Designing an antibody against FAD assembly factor SdhE

An aspartate sits near the end of a helix in SdhE from Rhodospirillales, between a proline and a short loop. It belongs to the site targeted here by an antibody Fv. The structures are models, and every effect on binding is a prediction drawn from them.

Target: MAESLDIRRKRLKLLSHQRGMLETSLLLRAFAERFLPDLNADGLDRYEAVVDALDNDLMDWIVGKTPPPAHIDPGIIEIIKNIRNET

Starting design: VH: QVQLVESGPEMRKPGESLKISCKTSGYNLKYFYSAWVRQLPGKGLQWMGIIYAGEGDIRYHPSVQGHVTMSTDSSLTTAYLQWSSLKASDTGIYYCARGLPPGFKIQRFESWGQGTLVTVSS VL: DIQLTQSPDSLAVSLGERATINCKSSQSLLSSDNGKNRLAWYQHKSGQPPKLLFFWASSRASGVSDRFSGSGSGTDFTLTIDNLQAEDVALYYCQHAGADYTNFGQGTKLEIK

Here is the predicted structure of the unmutated complex.
């Protein structure tokens, strides 16, 4: 399905806010507010993979318990870690 | 904590070579663009270029193209700015900065090194 | 090539008052695909590295006092500092934050009157 970048950003912004775990919801919300509008199509592919991850896996990557797998962009994870350390 | 630590002040004569460094910590250099920004005497900030070591993406401002070389070490912890032949007009302060990963439309610089003073005079 | 022109080049403002710095772009910085202006503001204090103040013209960077505000769209942008403090003495720069090429304004020097 050919989704416009604008519509895709709006969808991913919504999904970033609506997580089951409070901490991942707060972190992805902060990422979306600061960076989501800047992502091109490739960047949106990379971020969507993060949004699709299970909350427990995402937290394990963010706290450094396990490294992110190959399909998860480590640059986005490092930005989220930096956001967490700011708060 | 994201941190960029640059090498110390340098004094050189015109025609000499120089390589200055920017050591990074609190993040993995290979996942981010690194930028060099300079301030020449009496001038404002000037973006010199960016480098992404993961894919060999290097872009220079036209005013420094062919005059400087940006690189990273093999361990991907240090970014370098290098001159093979310095000019007196290279005197200034040189900052490294962390850019954003690939897949971003813009570059903005939230984290900076402390600056390296380079003085080139006879 | 996008040119950024700041005004004034220098200003002096009394403690507690408002400082206003303008940035004009030779081309619109408003991005059609996300509706954001590709403009950032930096503070550069003597002896320190530059510090990001705003991105997208009006979005506050981490650790920036709420006395600062960024505004404007298209080609005209403003940085405003309310209740000016001694620690605000610095050079201020706007930047067009393009992916392939970026540039800074010539800078504005802010001093206490």

H: and L: mark the antibody's heavy and light chains, each numbered sequentially. Residues without a prefix, such as that aspartate, D38, belong to the target. Each variant is built on and compared with the current lead, initially the starting design.

Framework residue L:F55 packs against R34. What does L:F55Y do?

Prediction: Computed binding holds about level, and the lead is unchanged. The tyrosine only grazes R34, so its hydroxyl seems to add nothing useful.

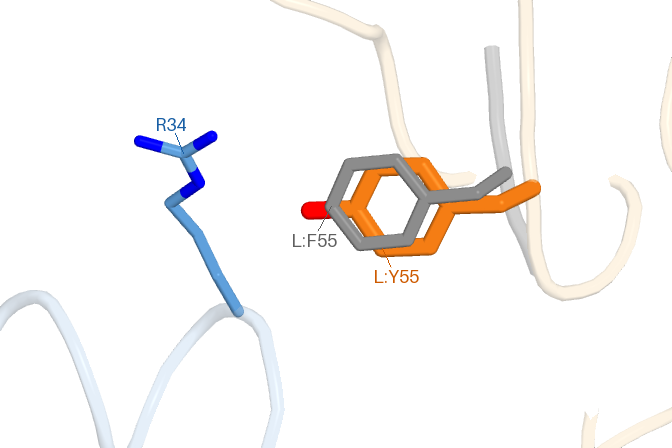
L:F55Y beside R34, with the old side chain gray, the new one orange and target residues blue. The close-ups each come from a single predicted structure, whose polar contacts are dashed; the discussion ignores those that don't recur across predictions.

H:F32, in CDR-H1, rests on E78 and I79. How does H:F32Y fare?

Prediction: Computed binding goes down. The tyrosine keeps that packing and hydrogen-bonds to N82 and the backbone of E78 and I79. However, H:R98 loses its bond to N82 and H:R108 its packing on F35, so the new bonds may cost more than they return.

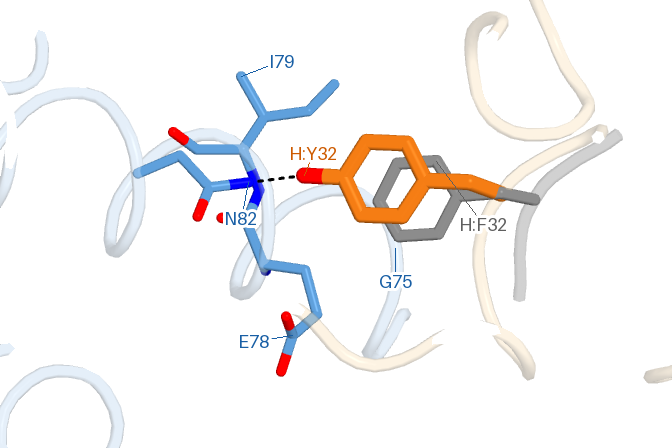
H:F32Y with G75, E78, I79 and N82.

In CDR-L1, L:K36 lies against P37. What follows from L:K36R?

Prediction: Computed binding goes up, and this variant becomes the current lead. Arginine also packs on P37, while H:K105 loses touch with N40. The contacts do not explain the gain.

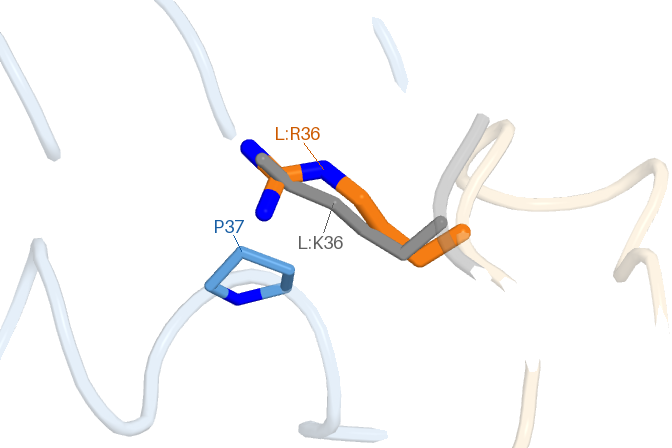
L:K36R next to P37.

H:R108, in CDR-H3, forms a salt bridge with D38 and a hydrogen bond to the R34 backbone. What happens with H:R108V?

Prediction: Computed binding goes down sharply. Valine makes no lasting target contact, and H:L100 and H:I106 lose their packing on F35 and D38. A salt bridge appears between H:E55 and R46, but apparently cannot make up for losing the arginine's reach and charge.

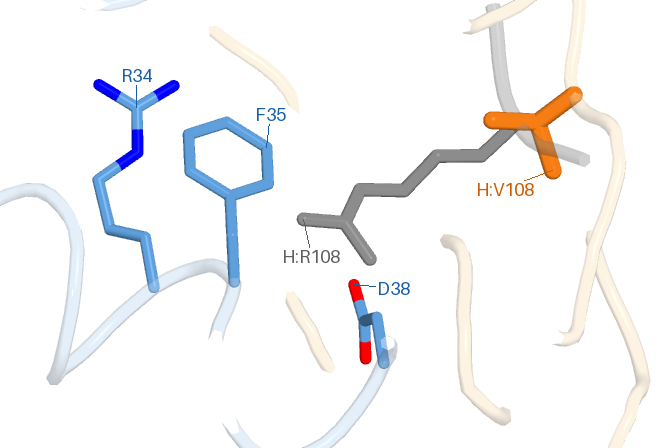
H:R108V with R34, F35 and D38.

Nearby in CDR-H3, H:F104 nestles against F35, D38, L39 and I79. What is the effect of H:F104L?

Prediction: The result is a steep drop in computed binding. Leucine still touches F35, D38 and L39 but misses I79. It is hydrophobic too, yet probably fills this space less well than a broad, flat ring.

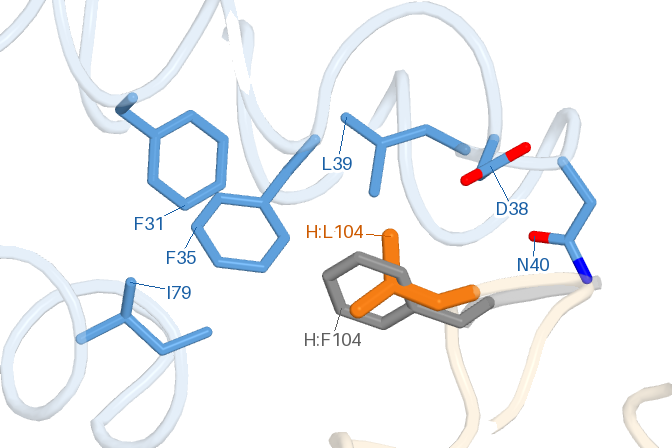
H:F104L among F35, D38, L39 and I79.

H:Y31, in CDR-H1, packs on P74. What does removing its hydroxyl with H:Y31F do?

Prediction: Computed binding barely moves, and the lead keeps tyrosine. Phenylalanine packs on P74 as well, suggesting that the ring provides the useful contact.

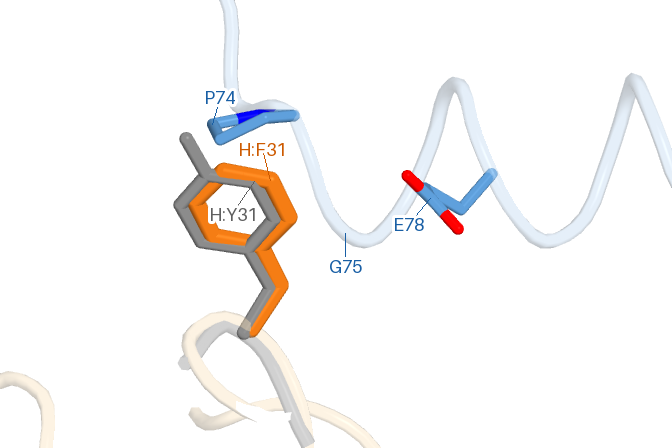
H:Y31F near P74, G75 and E78.

L:D33, in CDR-L1, holds R9 through a salt bridge and a hydrogen bond from its own backbone. How does L:D33Q compare?

Prediction: Computed binding goes down. Neutral glutamine keeps the backbone bond but cannot form the salt bridge, which is the likely cost. H:F104 also loses contact with D38.

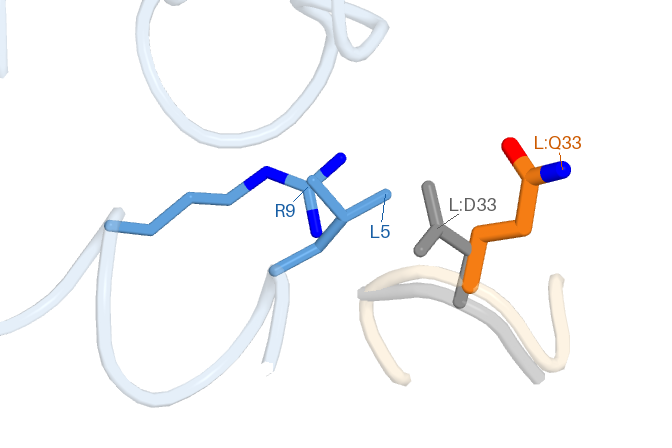
L:D33Q with L5 and R9.

What comes of H:F104N, which replaces the ring lying on F35, D38, L39 and I79?

Prediction: Down goes computed binding, by a wide margin. Asparagine merely brushes D38, L39 and N40, and H:R108 loses its salt bridge to D38. A small polar group presumably leaves the hydrophobic patch poorly covered.

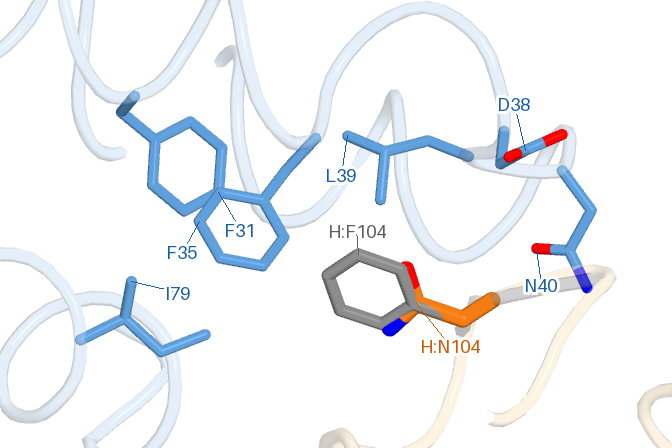
H:F104N with F35, D38, L39, N40 and I79.

What does H:Y31R do at the spot where tyrosine meets P74?

Prediction: Computed binding goes down, although arginine still touches P74 and adds a salt bridge to E78. A flexible, charged chain may be a poorer partner for proline than the ring, and exposed salt bridges often contribute little.

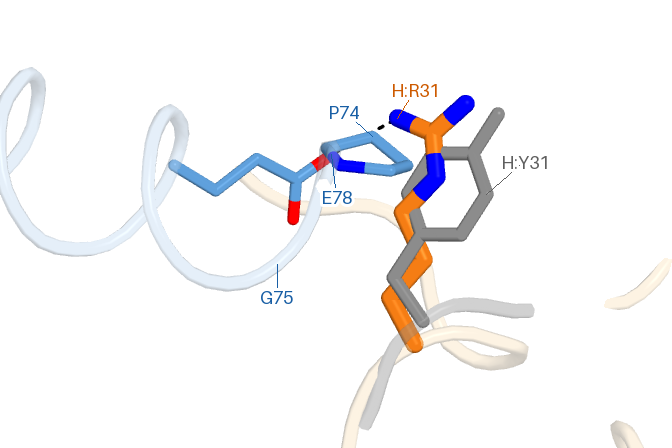
H:Y31R beside P74 and E78.

H:N28, in CDR-H1, makes only glancing contact with E78. What about H:N28Y?

Prediction: There is no real change in computed binding, so the lead stands. Tyrosine packs on E78, but extra bulk against this charged residue seems to earn little.

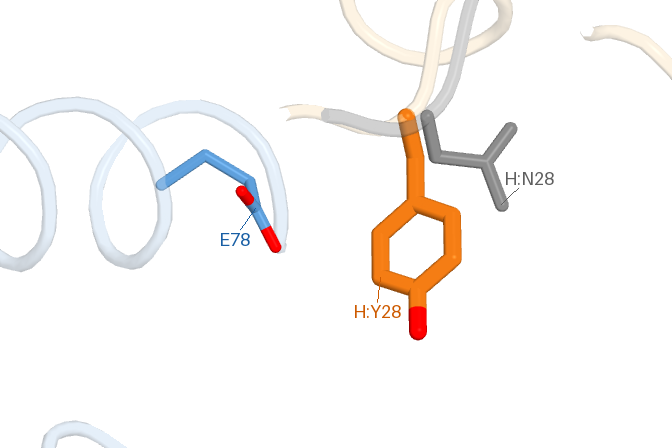
H:N28Y next to E78.

H:K105, in CDR-H3, packs on D38 and shares a backbone-to-backbone hydrogen bond with it, while its positive charge lies near R9. What results from H:K105S?

Prediction: Computed binding goes up, and serine joins L:R36 in the current lead. It keeps the backbone pairing and adds a side-chain hydrogen bond to the D38 backbone. Both that bond and relief from repulsion by R9 could contribute.

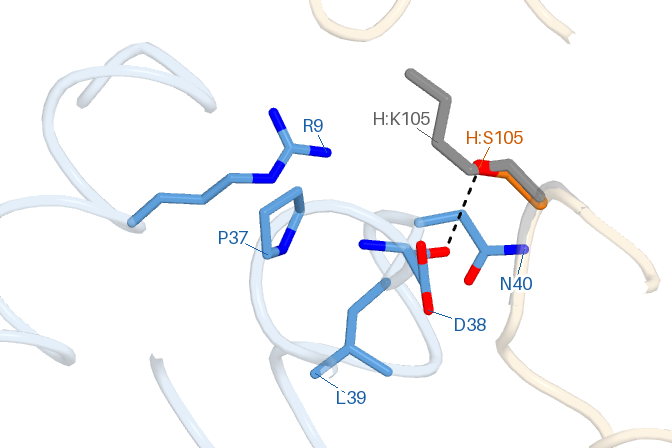
H:K105S with R9, P37, D38 and N40.

In CDR-L2, L:W56 packs on P37 and D38 and hydrogen-bonds to D38. How does L:W56F turn out?

Prediction: This mutation sends computed binding down. Phenylalanine retains only the packing on D38. It lacks tryptophan's ring NH and some of its surface, which probably accounts for the lost bond and P37 contact.

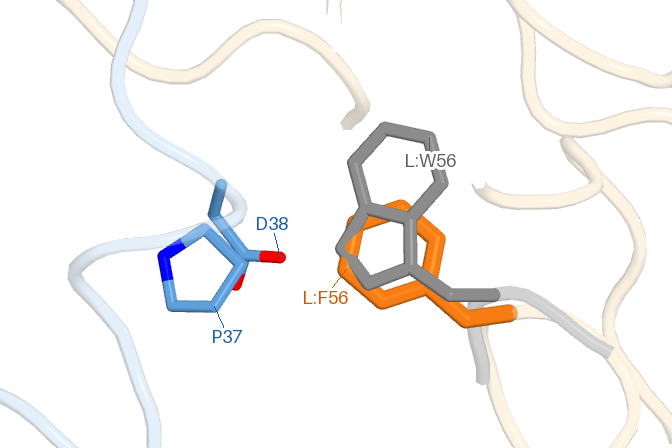
L:W56F with P37 and D38.

In the current lead, H:R108 bonds to D38 and the R34 backbone and also leans on F35. What does H:R108Y change?

Prediction: Computed binding goes down. Tyrosine hardly reaches D38, and other contacts disappear, including the salt bridge from L:D33 to R9. Size without positive charge appears insufficient here.

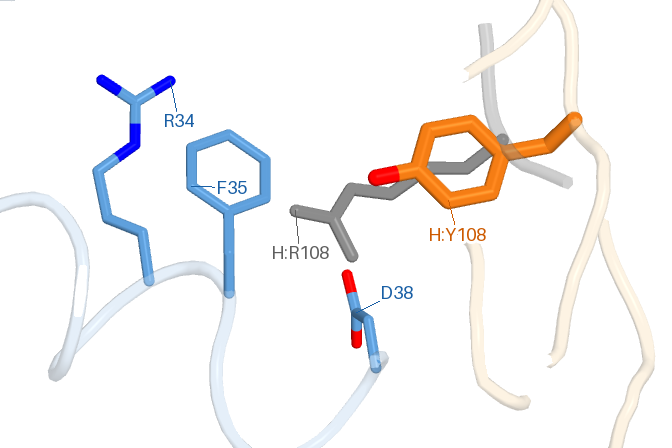
H:R108Y with R34, F35 and D38.

H:F104 still covers F35, D38, L39 and I79. What is the result of H:F104E?

Prediction: Computed binding goes far down. Glutamate loses all that packing, leaving only a backbone-to-backbone bond with D38. A negative charge is probably ill suited to a hydrophobic patch beside an aspartate.

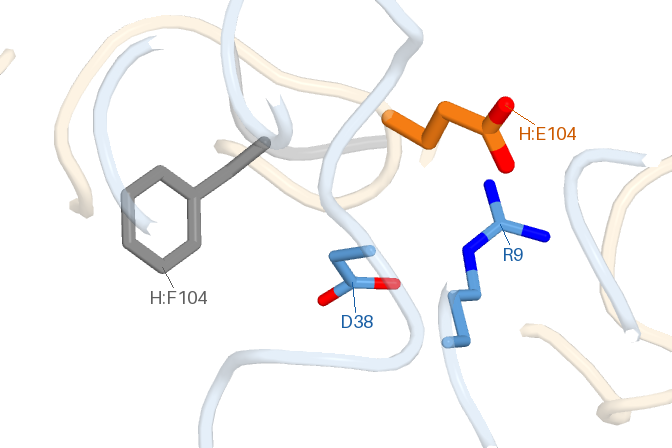
H:F104E with R9 and D38, the old binder laid onto the new pose.

The backbone of H:N28 now hydrogen-bonds to E78. Where does H:N28T take the design?

Prediction: Computed binding goes up, and threonine is carried into the current lead. It keeps the backbone bond and adds one from its hydroxyl to E78, a plausible source of the gain. Elsewhere, H:F32 gains contact with G75 and L:N34 bonds to D38, while H:F104 loses touch with I79.

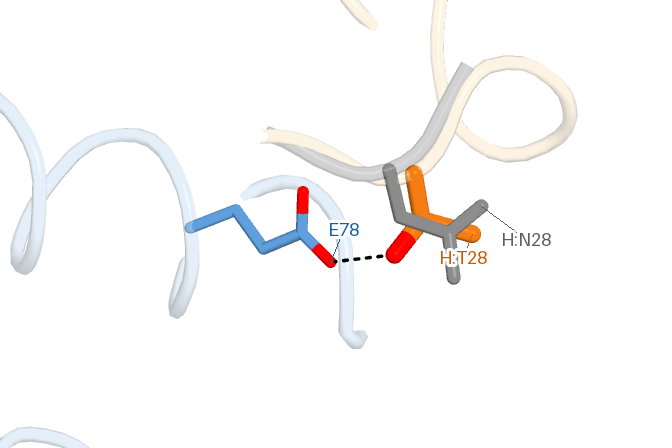
H:N28T next to E78.

H:Y31 now rests on both P74 and E78. How does H:Y31H perform?

Prediction: A large fall in computed binding follows. Histidine touches P74 and hydrogen-bonds to E78, but H:F32 leaves G75, L:N34 stops packing on P37, and L:D33 loses its salt bridge. As with arginine, a more polar side chain seems a poor substitute, though the local contacts hardly explain so large a drop.

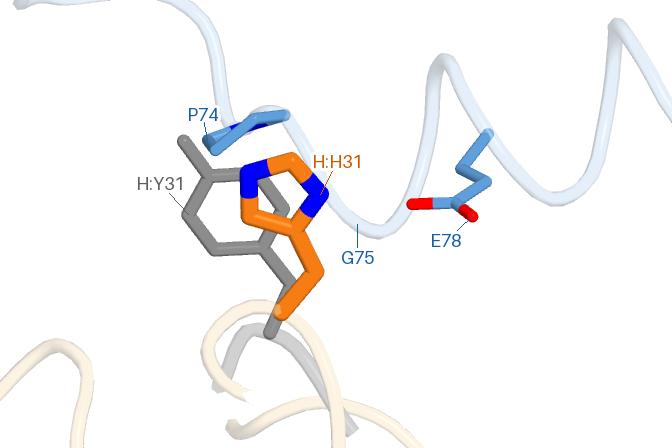
H:Y31H near P74, G75 and E78.

H:R108 links D38 and the R34 backbone. What does H:R108K, which keeps the charge, do?

Prediction: Computed binding goes down. Lysine preserves the D38 salt bridge but loses the bond to R34, and CDR-L1 gives up some contacts with R9, P37 and D38. Taken with valine and tyrosine, this suggests that the position needs arginine's branched, charged tip to hold both partners.

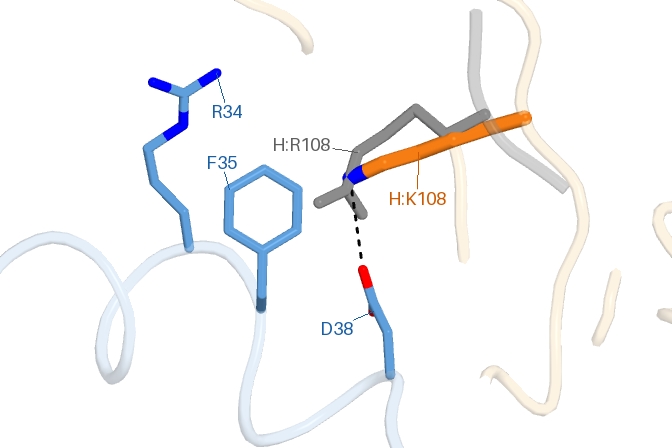
H:R108K with R34, F35 and D38.

The best design combines L:K36R, H:K105S and H:N28T. Its computed binding is far above that of the start, and its interface is modelled with confidence.

Final design: VH: QVQLVESGPEMRKPGESLKISCKTSGYTLKYFYSAWVRQLPGKGLQWMGIIYAGEGDIRYHPSVQGHVTMSTDSSLTTAYLQWSSLKASDTGIYYCARGLPPGFSIQRFESWGQGTLVTVSS VL: DIQLTQSPDSLAVSLGERATINCKSSQSLLSSDNGRNRLAWYQHKSGQPPKLLFFWASSRASGVSDRFSGSGSGTDFTLTIDNLQAEDVALYYCQHAGADYTNFGQGTKLEIK

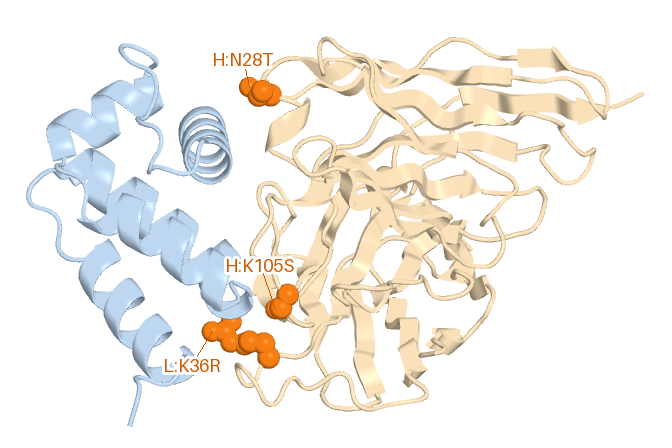
The final complex, with the target pale blue, the binder pale orange and the side chains that differ from the start as orange spheres.

The predictions favor a binder that surrounds D38 and its neighbors: arginine at H:108 for the salt bridge and the R34 backbone, tryptophan at L:56 for packing and a hydrogen bond, and serine over lysine at H:105. They favor phenylalanine at H:104 against F35 and L39, a negative charge at L:33 facing R9, and, less explicably, arginine over lysine at L:36.

Along the helix bearing E78, they favor tyrosine or phenylalanine at H:31 on P74, phenylalanine at H:32 on I79, and threonine's small hydroxyl-bearing side chain at H:28 for E78 itself.

The changes to avoid are smaller or polar residues at H:104, replacements for H:R108 or L:W56, loss of the charge at L:33, and probably positive charge near R9. Extra polar contacts from H:31 or H:32 also come with weaker predicted binding, so a new bond has to be weighed against what the rest of the interface loses.